Shaping a nanobody to a helical surface of a Vibrionaceae transcriptional regulator

The target is a transcriptional regulator from the Vibrionaceae, or possibly one domain of it. Its site is a helical surface that mixes aromatic, aliphatic and charged side chains.

Target sequence: MHCQKPLYQCFFKAQDRFQDKLTQGGFEPDVIQDYIHSTMNLSSFYEPGAMHENTLLCELFLRRLYFDMLDAIQDPVRSRIFRRVCLDSIHTPLLCLKRFYYHWDDGDIRFLQLQQQLQRIQAPLD

Starting nanobody: QVQLVESGGGLVQAGGSLRLSCAASGSIRFDISMGWYRQAPGKQRELVATIADFDRIRYADSVKGRFTISRDNAKNTVYLQMNSLKPEDTAVYYCRHITLTPDGPYDYWGQGTQVTVSS

Modelled complex:
Amino acid sequence: MHCQKPLYQCFFKAQDRFQDKLTQGGFEPDVIQDYIHSTMNLSSFYEPGAMHENTLLCELFLRRLYFDMLDAIQDPVRSRIFRRVCLDSIHTPLLCLKRFYYHWDDGDIRFLQLQQQLQRIQAPLD
Amino acid sequence: QVQLVESGGGLVQAGGSLRLSCAASGSIRFDISMGWYRQAPGKQRELVATIADFDRIRYADSVKGRFTISRDNAKNTVYLQMNSLKPEDTAVYYCRHITLTPDGPYDYWGQGTQVTVSS
């Protein structure tokens, strides 16, 4: 629980797999879920109220996941199936960010901005 | 294993301008936060400006409207444009990077660059 190295190792492996467009021609089924889960594990290590609380890092990792998925949805190099699964799964990091931002007075405004960015790209994937 | 290289300091007359830069090199996954601090003789080090992920920027009240922080992510470099300089801005300016490396996040400081504003 107090050792952060395994959390970072899992996160970097998952992030590298997610970002590697060359090996995803056939879409590996666990790439997106591993990135989401490793990010949630890493960010929760730092979340408000945790033993190792660091809200800057918690926010950073959740936002990095969200925007990586948002970029992937819009990326024509990615397969249609990969982009669709990202779109179907992006609610998970968005909900985590909602819970995070509602600790602050301006949290509803900051969350709304994230939600609006997703809404602007929810045109048909083609 | 990240090194910071500061440049751009020097002597300038009051009302003048300087641009500081600070480049990070080494095993970097990405920069979490970059910023500038300063320390005048006999005073504690104080925040000047920070820029965090997704371009979240904060300035000290004493420099708002005169200083502008910016970054070039491709070069892992942060800049501080200092306009309308005053003698009170005389200090050693330190860059700071909170950087994600393969071994985790670390807090790095530069060696400092002298800025001297003469009246």

Residues are numbered sequentially along each chain, not by an antibody scheme. In the nanobody's CDR1, Arg29 meets target Phe12, Gln15 and Asp16, while Phe30 and Ile32 together cover target Leu57, Leu60 and Arg64. CDR2 faces target Leu60, Arg63 and Arg110, and CDR3 lies against target Tyr8, Phe12, Leu57 and Phe61. All structures and effects on binding here are computed, not measured. Each round alters the current lead, the best design so far.

1. By the model's reckoning, the L100V, P102D variant is a stronger binder than the starting design. In CDR3, Val100 keeps leucine's contacts with target Tyr8 and Phe12 but here falls short of Phe61, while Asp102 only grazes the surface. Binder Phe30 and Asp103 gain contacts with target Phe12 and Lys5 respectively, and Arg29 loses its hydrogen bond to target Gln15. The loops may settle better, though neither change can be credited alone. Both are carried forward.

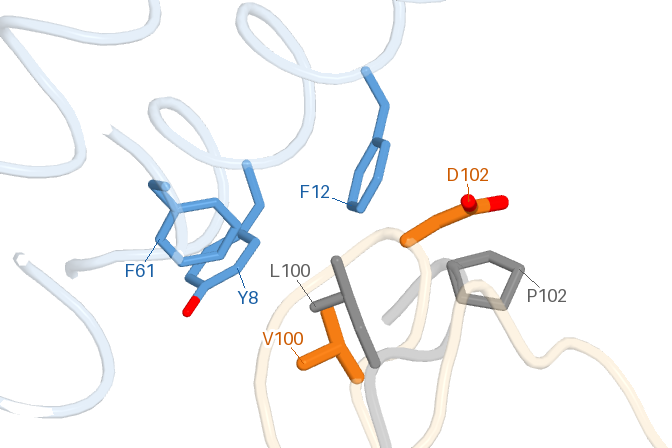
L100V and P102D beside target Tyr8, Phe12 and Phe61, with old side chains gray, new ones orange and target residues blue. Only one of the repeated predictions is pictured each time, with dashes for its possible hydrogen bonds; some don't hold up in repeat predictions, and the text doesn't count them.

2. Predicted affinity after F54N and G104D stands far below that of the current lead. Phe54 in CDR2 rests against target Arg63, and Gly104 in CDR3 skims target Tyr8, but the variant cannot be placed reliably. Losing the ring or the glycine's backbone freedom could be responsible. The lead is unchanged.

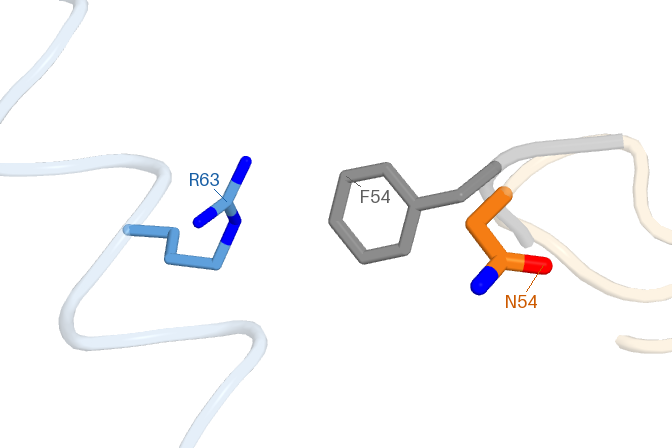
F54N, laid onto the earlier design's pose, beside target Arg63.

3. For the variant with D53E and D103P, computed affinity is lower than the current lead's. The original aspartates touch target Leu60 and Lys5 respectively, and the variant's position is uncertain. Proline removes a negative charge near the lysine and constrains CDR3, while the longer glutamate may fit poorly beside the leucine. Neither is kept.

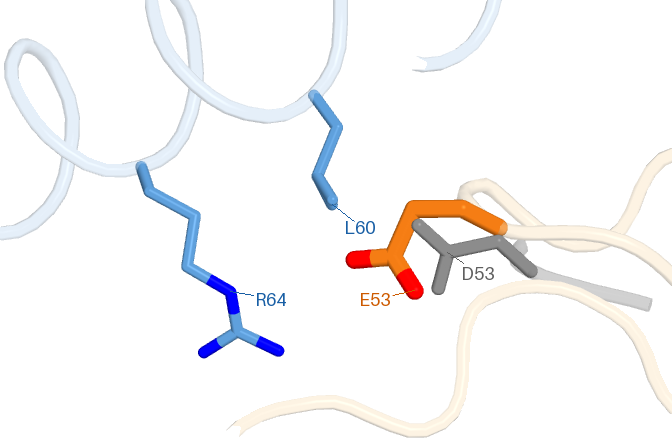
D53E with target Leu60 and Arg64.

4. Introduced into the current lead, F54I and V100D produce a large predicted loss in binding. No dependable complex emerges to show what replaces the contacts of Phe54 with target Arg63 and of Val100 with target Tyr8 and Phe12. Burying a carboxylate against aromatic rings is probably costly, and the loss of the ring at 54 may add to that. The pair is dropped.

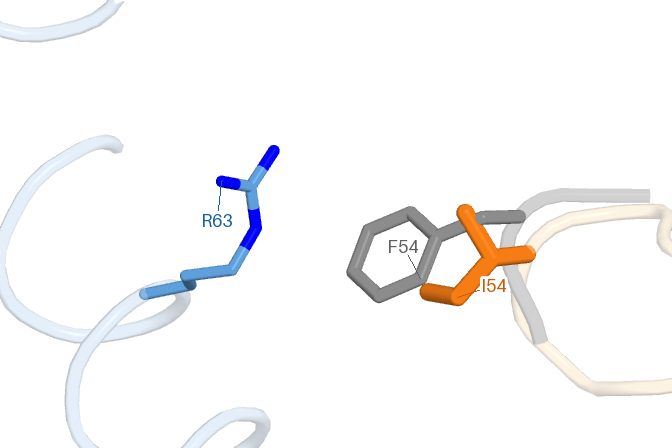
F54I, superimposed on the earlier design's pose, near target Arg63.

5. The model judges the D53S, Y106F variant a stronger binder than the current lead. Binder residue 53 shifts from target Leu60 to Leu56, and neighbouring Phe54 gains contact with target Leu60. In CDR3, Phe106 touches target His2 more lightly than tyrosine does. Removing a charge beside two leucines is a plausible benefit, although it is not tested alone. Both changes join the lead.

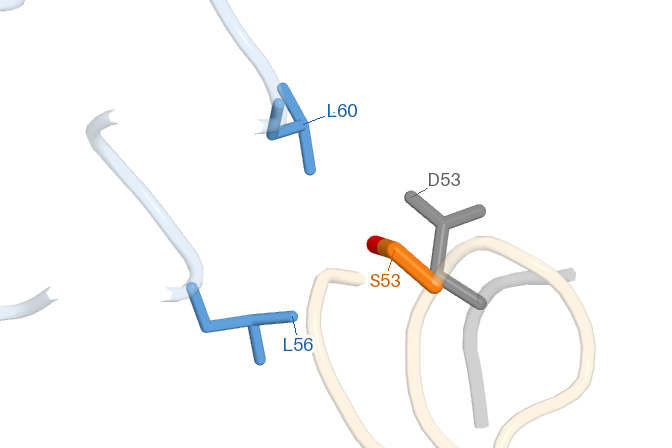
D53S with target Leu56 and Leu60.

6. After R56D and T101I, modelled affinity falls far below the current lead's. Arg56 in CDR2 sits near the like charge of target Arg110, and Thr101 in CDR3 brushes target Tyr8 and Phe12. Reversing the charge looks attractive, but target Glu59 is also nearby and could repel an aspartate. Without a trustworthy structure for the variant, the isoleucine remains equally suspect. Both are discarded.

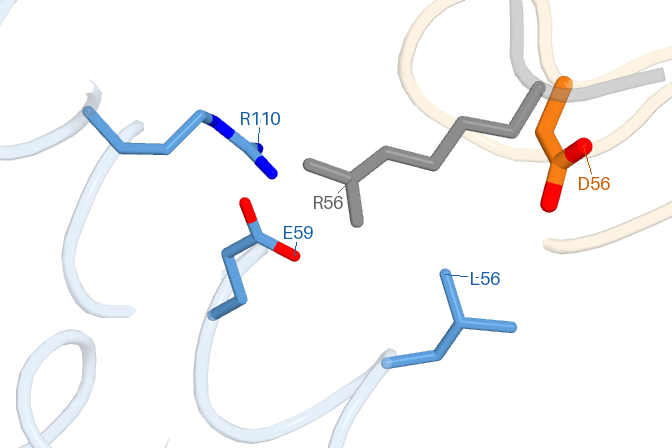
R56D among target Leu56, Glu59 and Arg110.

7. The variant carrying F30R and R56S has much lower predicted affinity than the current lead. Binder Phe30 nestles among target Phe12, Leu60, Phe61 and Arg64, so arginine would bring a positive charge into a largely nonpolar patch that already borders one. That may outweigh any relief from removing Arg56 near target Arg110, though the variant's placement is unresolved. The lead stands.

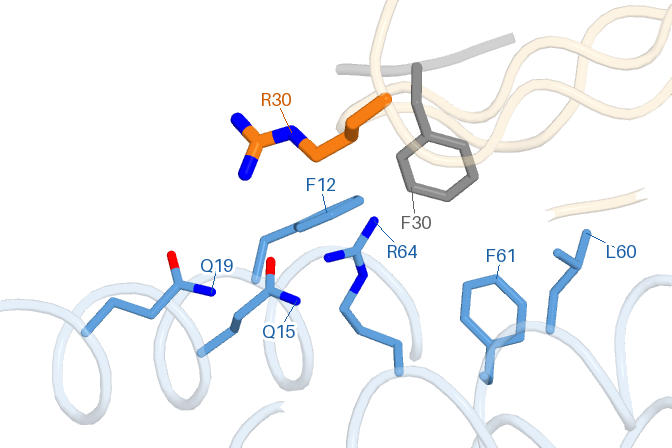
F30R with target Phe12, Gln15, Gln19, Leu60, Phe61 and Arg64.

8. Made alone in the current lead, I32Y produces a computed loss in binding. Ile32 in CDR1 lies against target Leu56 and Leu57. Tyrosine keeps both, reaches target Leu60, and hydrogen-bonds to target Asn54 and the Leu57 backbone. However, binder Phe54 loses target Glu59 and binder Asp103 loses target Lys5, suggesting that the bulkier residue gains local contacts at the expense of the wider fit. Isoleucine stays.

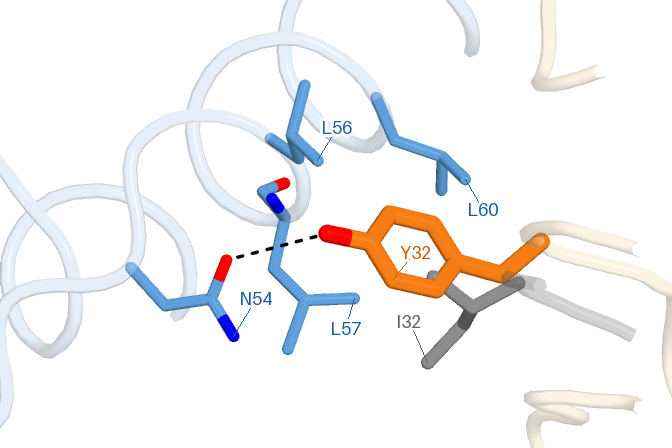
I32Y beside target Asn54, Leu56, Leu57 and Leu60.

9. As modelled, the R29K, D103H variant is a far weaker binder than the current lead. Arg29 lies on target Phe12 and forms a salt bridge with Asp16, while binder Asp103 contacts target Lys5 and hydrogen-bonds to Gln9. Lysine keeps the charge but lacks arginine's flat guanidinium group, and histidine gives up the negative charge. Either could matter, but no reliable arrangement is found for the variant, which is set aside.

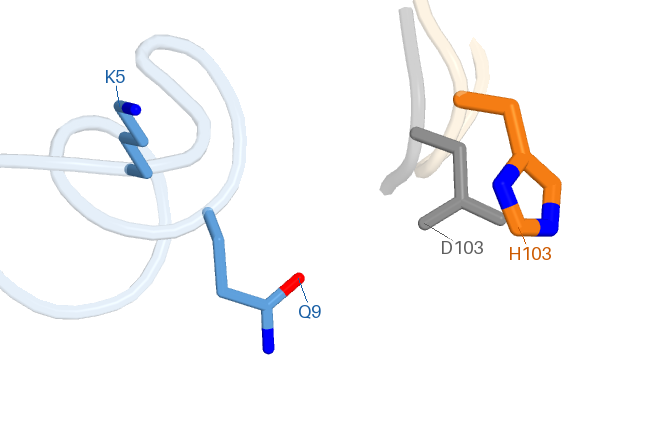
D103H with target Lys5 and Gln9.

10. Expected affinity after S53V, F54W and T101E stands above that of the current lead. Val53 touches target Leu60 in place of Leu56, and Trp54 adds target Leu56 to the Glu59, Leu60 and Arg63 that phenylalanine covers. Glu101, like threonine, stays at the fringe of target Tyr8 and Phe12. Better nonpolar coverage of the leucines may explain the gain. All three changes go forward.

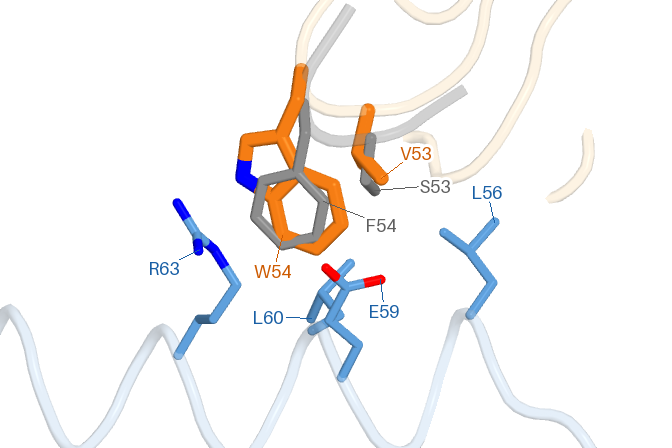
F54W and S53V against target Leu56, Glu59, Leu60 and Arg63.

11. For the reversion W54F, predicted affinity is higher than the current lead's. Both rings contact target Leu56, Glu59, Leu60 and Arg63, so the contacts do not explain the preference. The result does imply that the previous gain comes from Val53, Glu101 or both. Phenylalanine returns to the lead.

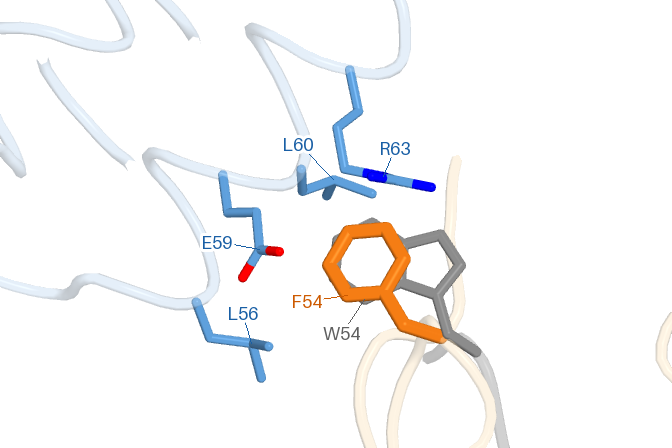
W54F against target Leu56, Glu59, Leu60 and Arg63.

12. In the current lead, V100T and D103F bring a large loss in modelled binding. Val100 by now touches target Tyr8, Phe12 and Phe61, whereas the similarly sized threonine keeps only Tyr8, perhaps because its hydroxyl suits the aromatic patch poorly. Phe103 still meets target Lys5 but offers no complementary charge. Neither change is retained.

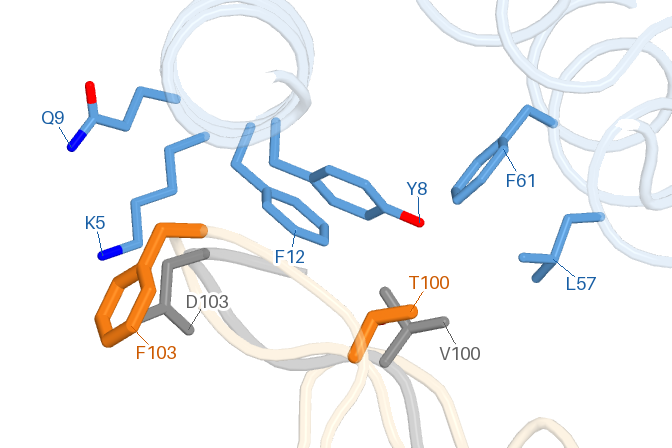
V100T and D103F with target Lys5, Tyr8, Gln9, Phe12, Leu57 and Phe61.

13. The model rates the F30Y, R56Y variant a stronger binder than the current lead. Tyr30 preserves the ring's contacts with target Phe12, Leu60 and Arg64 and adds a hydrogen bond to Gln15. Binder Arg56 has a salt bridge to target Glu59 but lies close to Arg110; tyrosine hydrogen-bonds to both and leans on target Leu56. Binder Ile32 and Ala52 also gain contact with that leucine. Either tyrosine could help by pairing a nonpolar ring with a polar tip, and both are adopted.

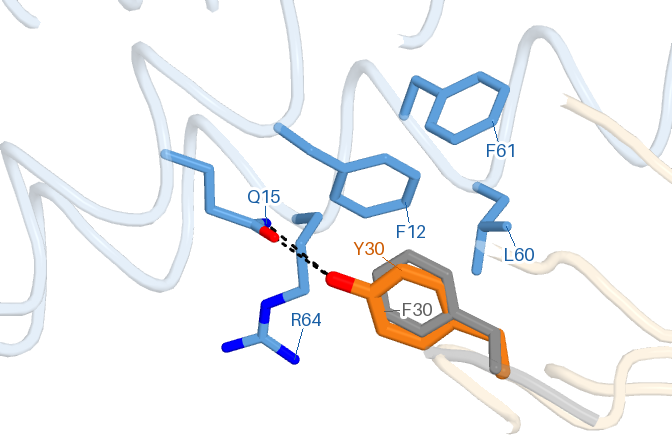
F30Y among target Phe12, Gln15, Leu60, Phe61 and Arg64.

14. With D103G and G104E, computed affinity lies far below the current lead's. Asp103 adjoins target Lys5 and Gly104 just reaches target Tyr8, but the variant finds no convincing placement. Moving the acid one position along CDR3 may lose the pairing with lysine or crowd the tyrosine. The lead keeps its loop.

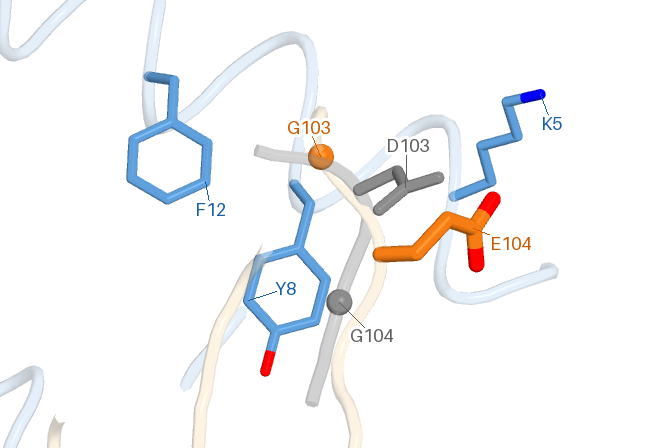
D103G and G104E near target Lys5, Tyr8 and Phe12.

15. The Y56S, E101S variant shows lower predicted affinity than the current lead. Ser56 makes no lasting contact, giving up target Leu56 and the hydrogen bonds to Glu59 and Arg110. Binder Ser101 grazes target Tyr8 and Phe12 just as glutamate does, so the missing tyrosine is the likelier cause. Both changes are dropped.

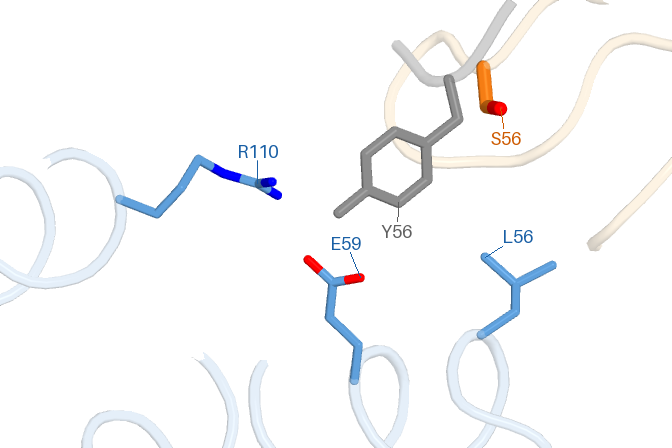
Y56S with target Leu56, Glu59 and Arg110.

16. Introduced into the current lead, the reversion D102P produces a predicted loss in binding. Both residues only skirt target Tyr8, Gln9 and Phe12, so the contacts offer no explanation; charge or loop conformation may be involved. Asp102 stays.

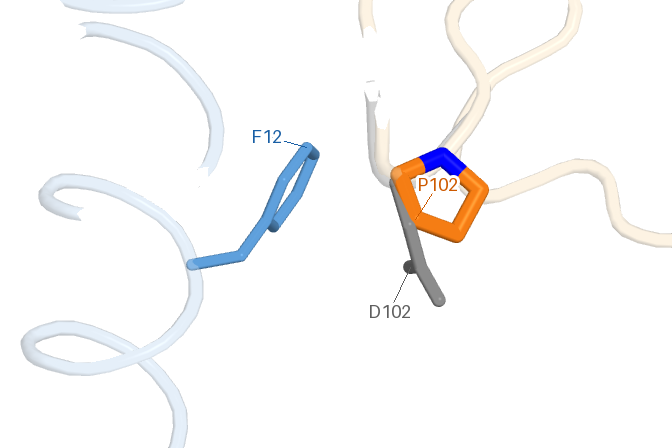
D102P beside target Phe12.

17. By the model's estimate, the V100M, D102V variant binds far more weakly than the current lead. Met100 meets the same target Tyr8, Phe12 and Phe61 as valine, while Val102 loses a glancing contact with target Gln9. Binder Ala52 and Pro105 part from target Leu56 and Leu57 respectively. The longer methionine may push the surfaces apart, and round 16 suggests that losing Asp102 also costs something. The variant is not kept.

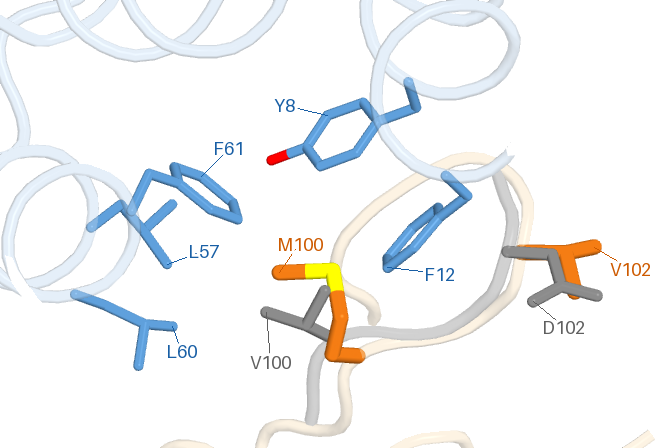
V100M and D102V with target Tyr8, Phe12, Leu57, Leu60 and Phe61.

The best design overall is the lead from round 13, carrying F30Y, D53V, R56Y, L100V, T101E, P102D and Y106F. It is predicted to bind far better than the start, and its interface is modelled with confidence.

Final nanobody: QVQLVESGGGLVQAGGSLRLSCAASGSIRYDISMGWYRQAPGKQRELVATIAVFDYIRYADSVKGRFTISRDNAKNTVYLQMNSLKPEDTAVYYCRHITVEDDGPFDYWGQGTQVTVSS

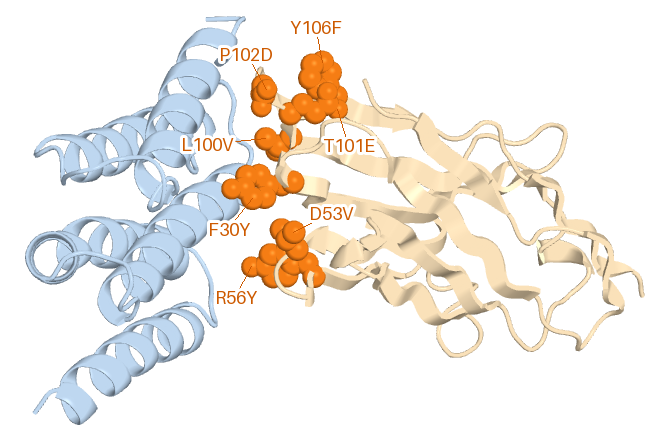
The whole final complex, with the target pale blue, the binder pale orange and side chains that differ from the start as orange spheres.

The predictions favor a binder with a closely fitted nonpolar centre and a complementary polar rim. In the centre, they favor compact Val100 against target Tyr8, Phe12 and Phe61, an aromatic ring at binder position 30, and Ile32, Val53 and Phe54 over the target's leucines. At the rim, the favored design pairs Arg29 with target Asp16, sets Asp103 beside target Lys5 and lets Tyr56 bridge target Glu59 and Arg110. Binder Asp102 is preferred to proline despite making little contact.

Single changes argue against extra bulk in the form of tyrosine at binder position 32 or tryptophan at 54. Less certainly, because the changes come in pairs, the predictions disfavor polar or longer residues at 100, arginine at 30, lysine at 29, loss of the ring at 54, short polar residues at 56, and replacement of Asp103 or Gly104.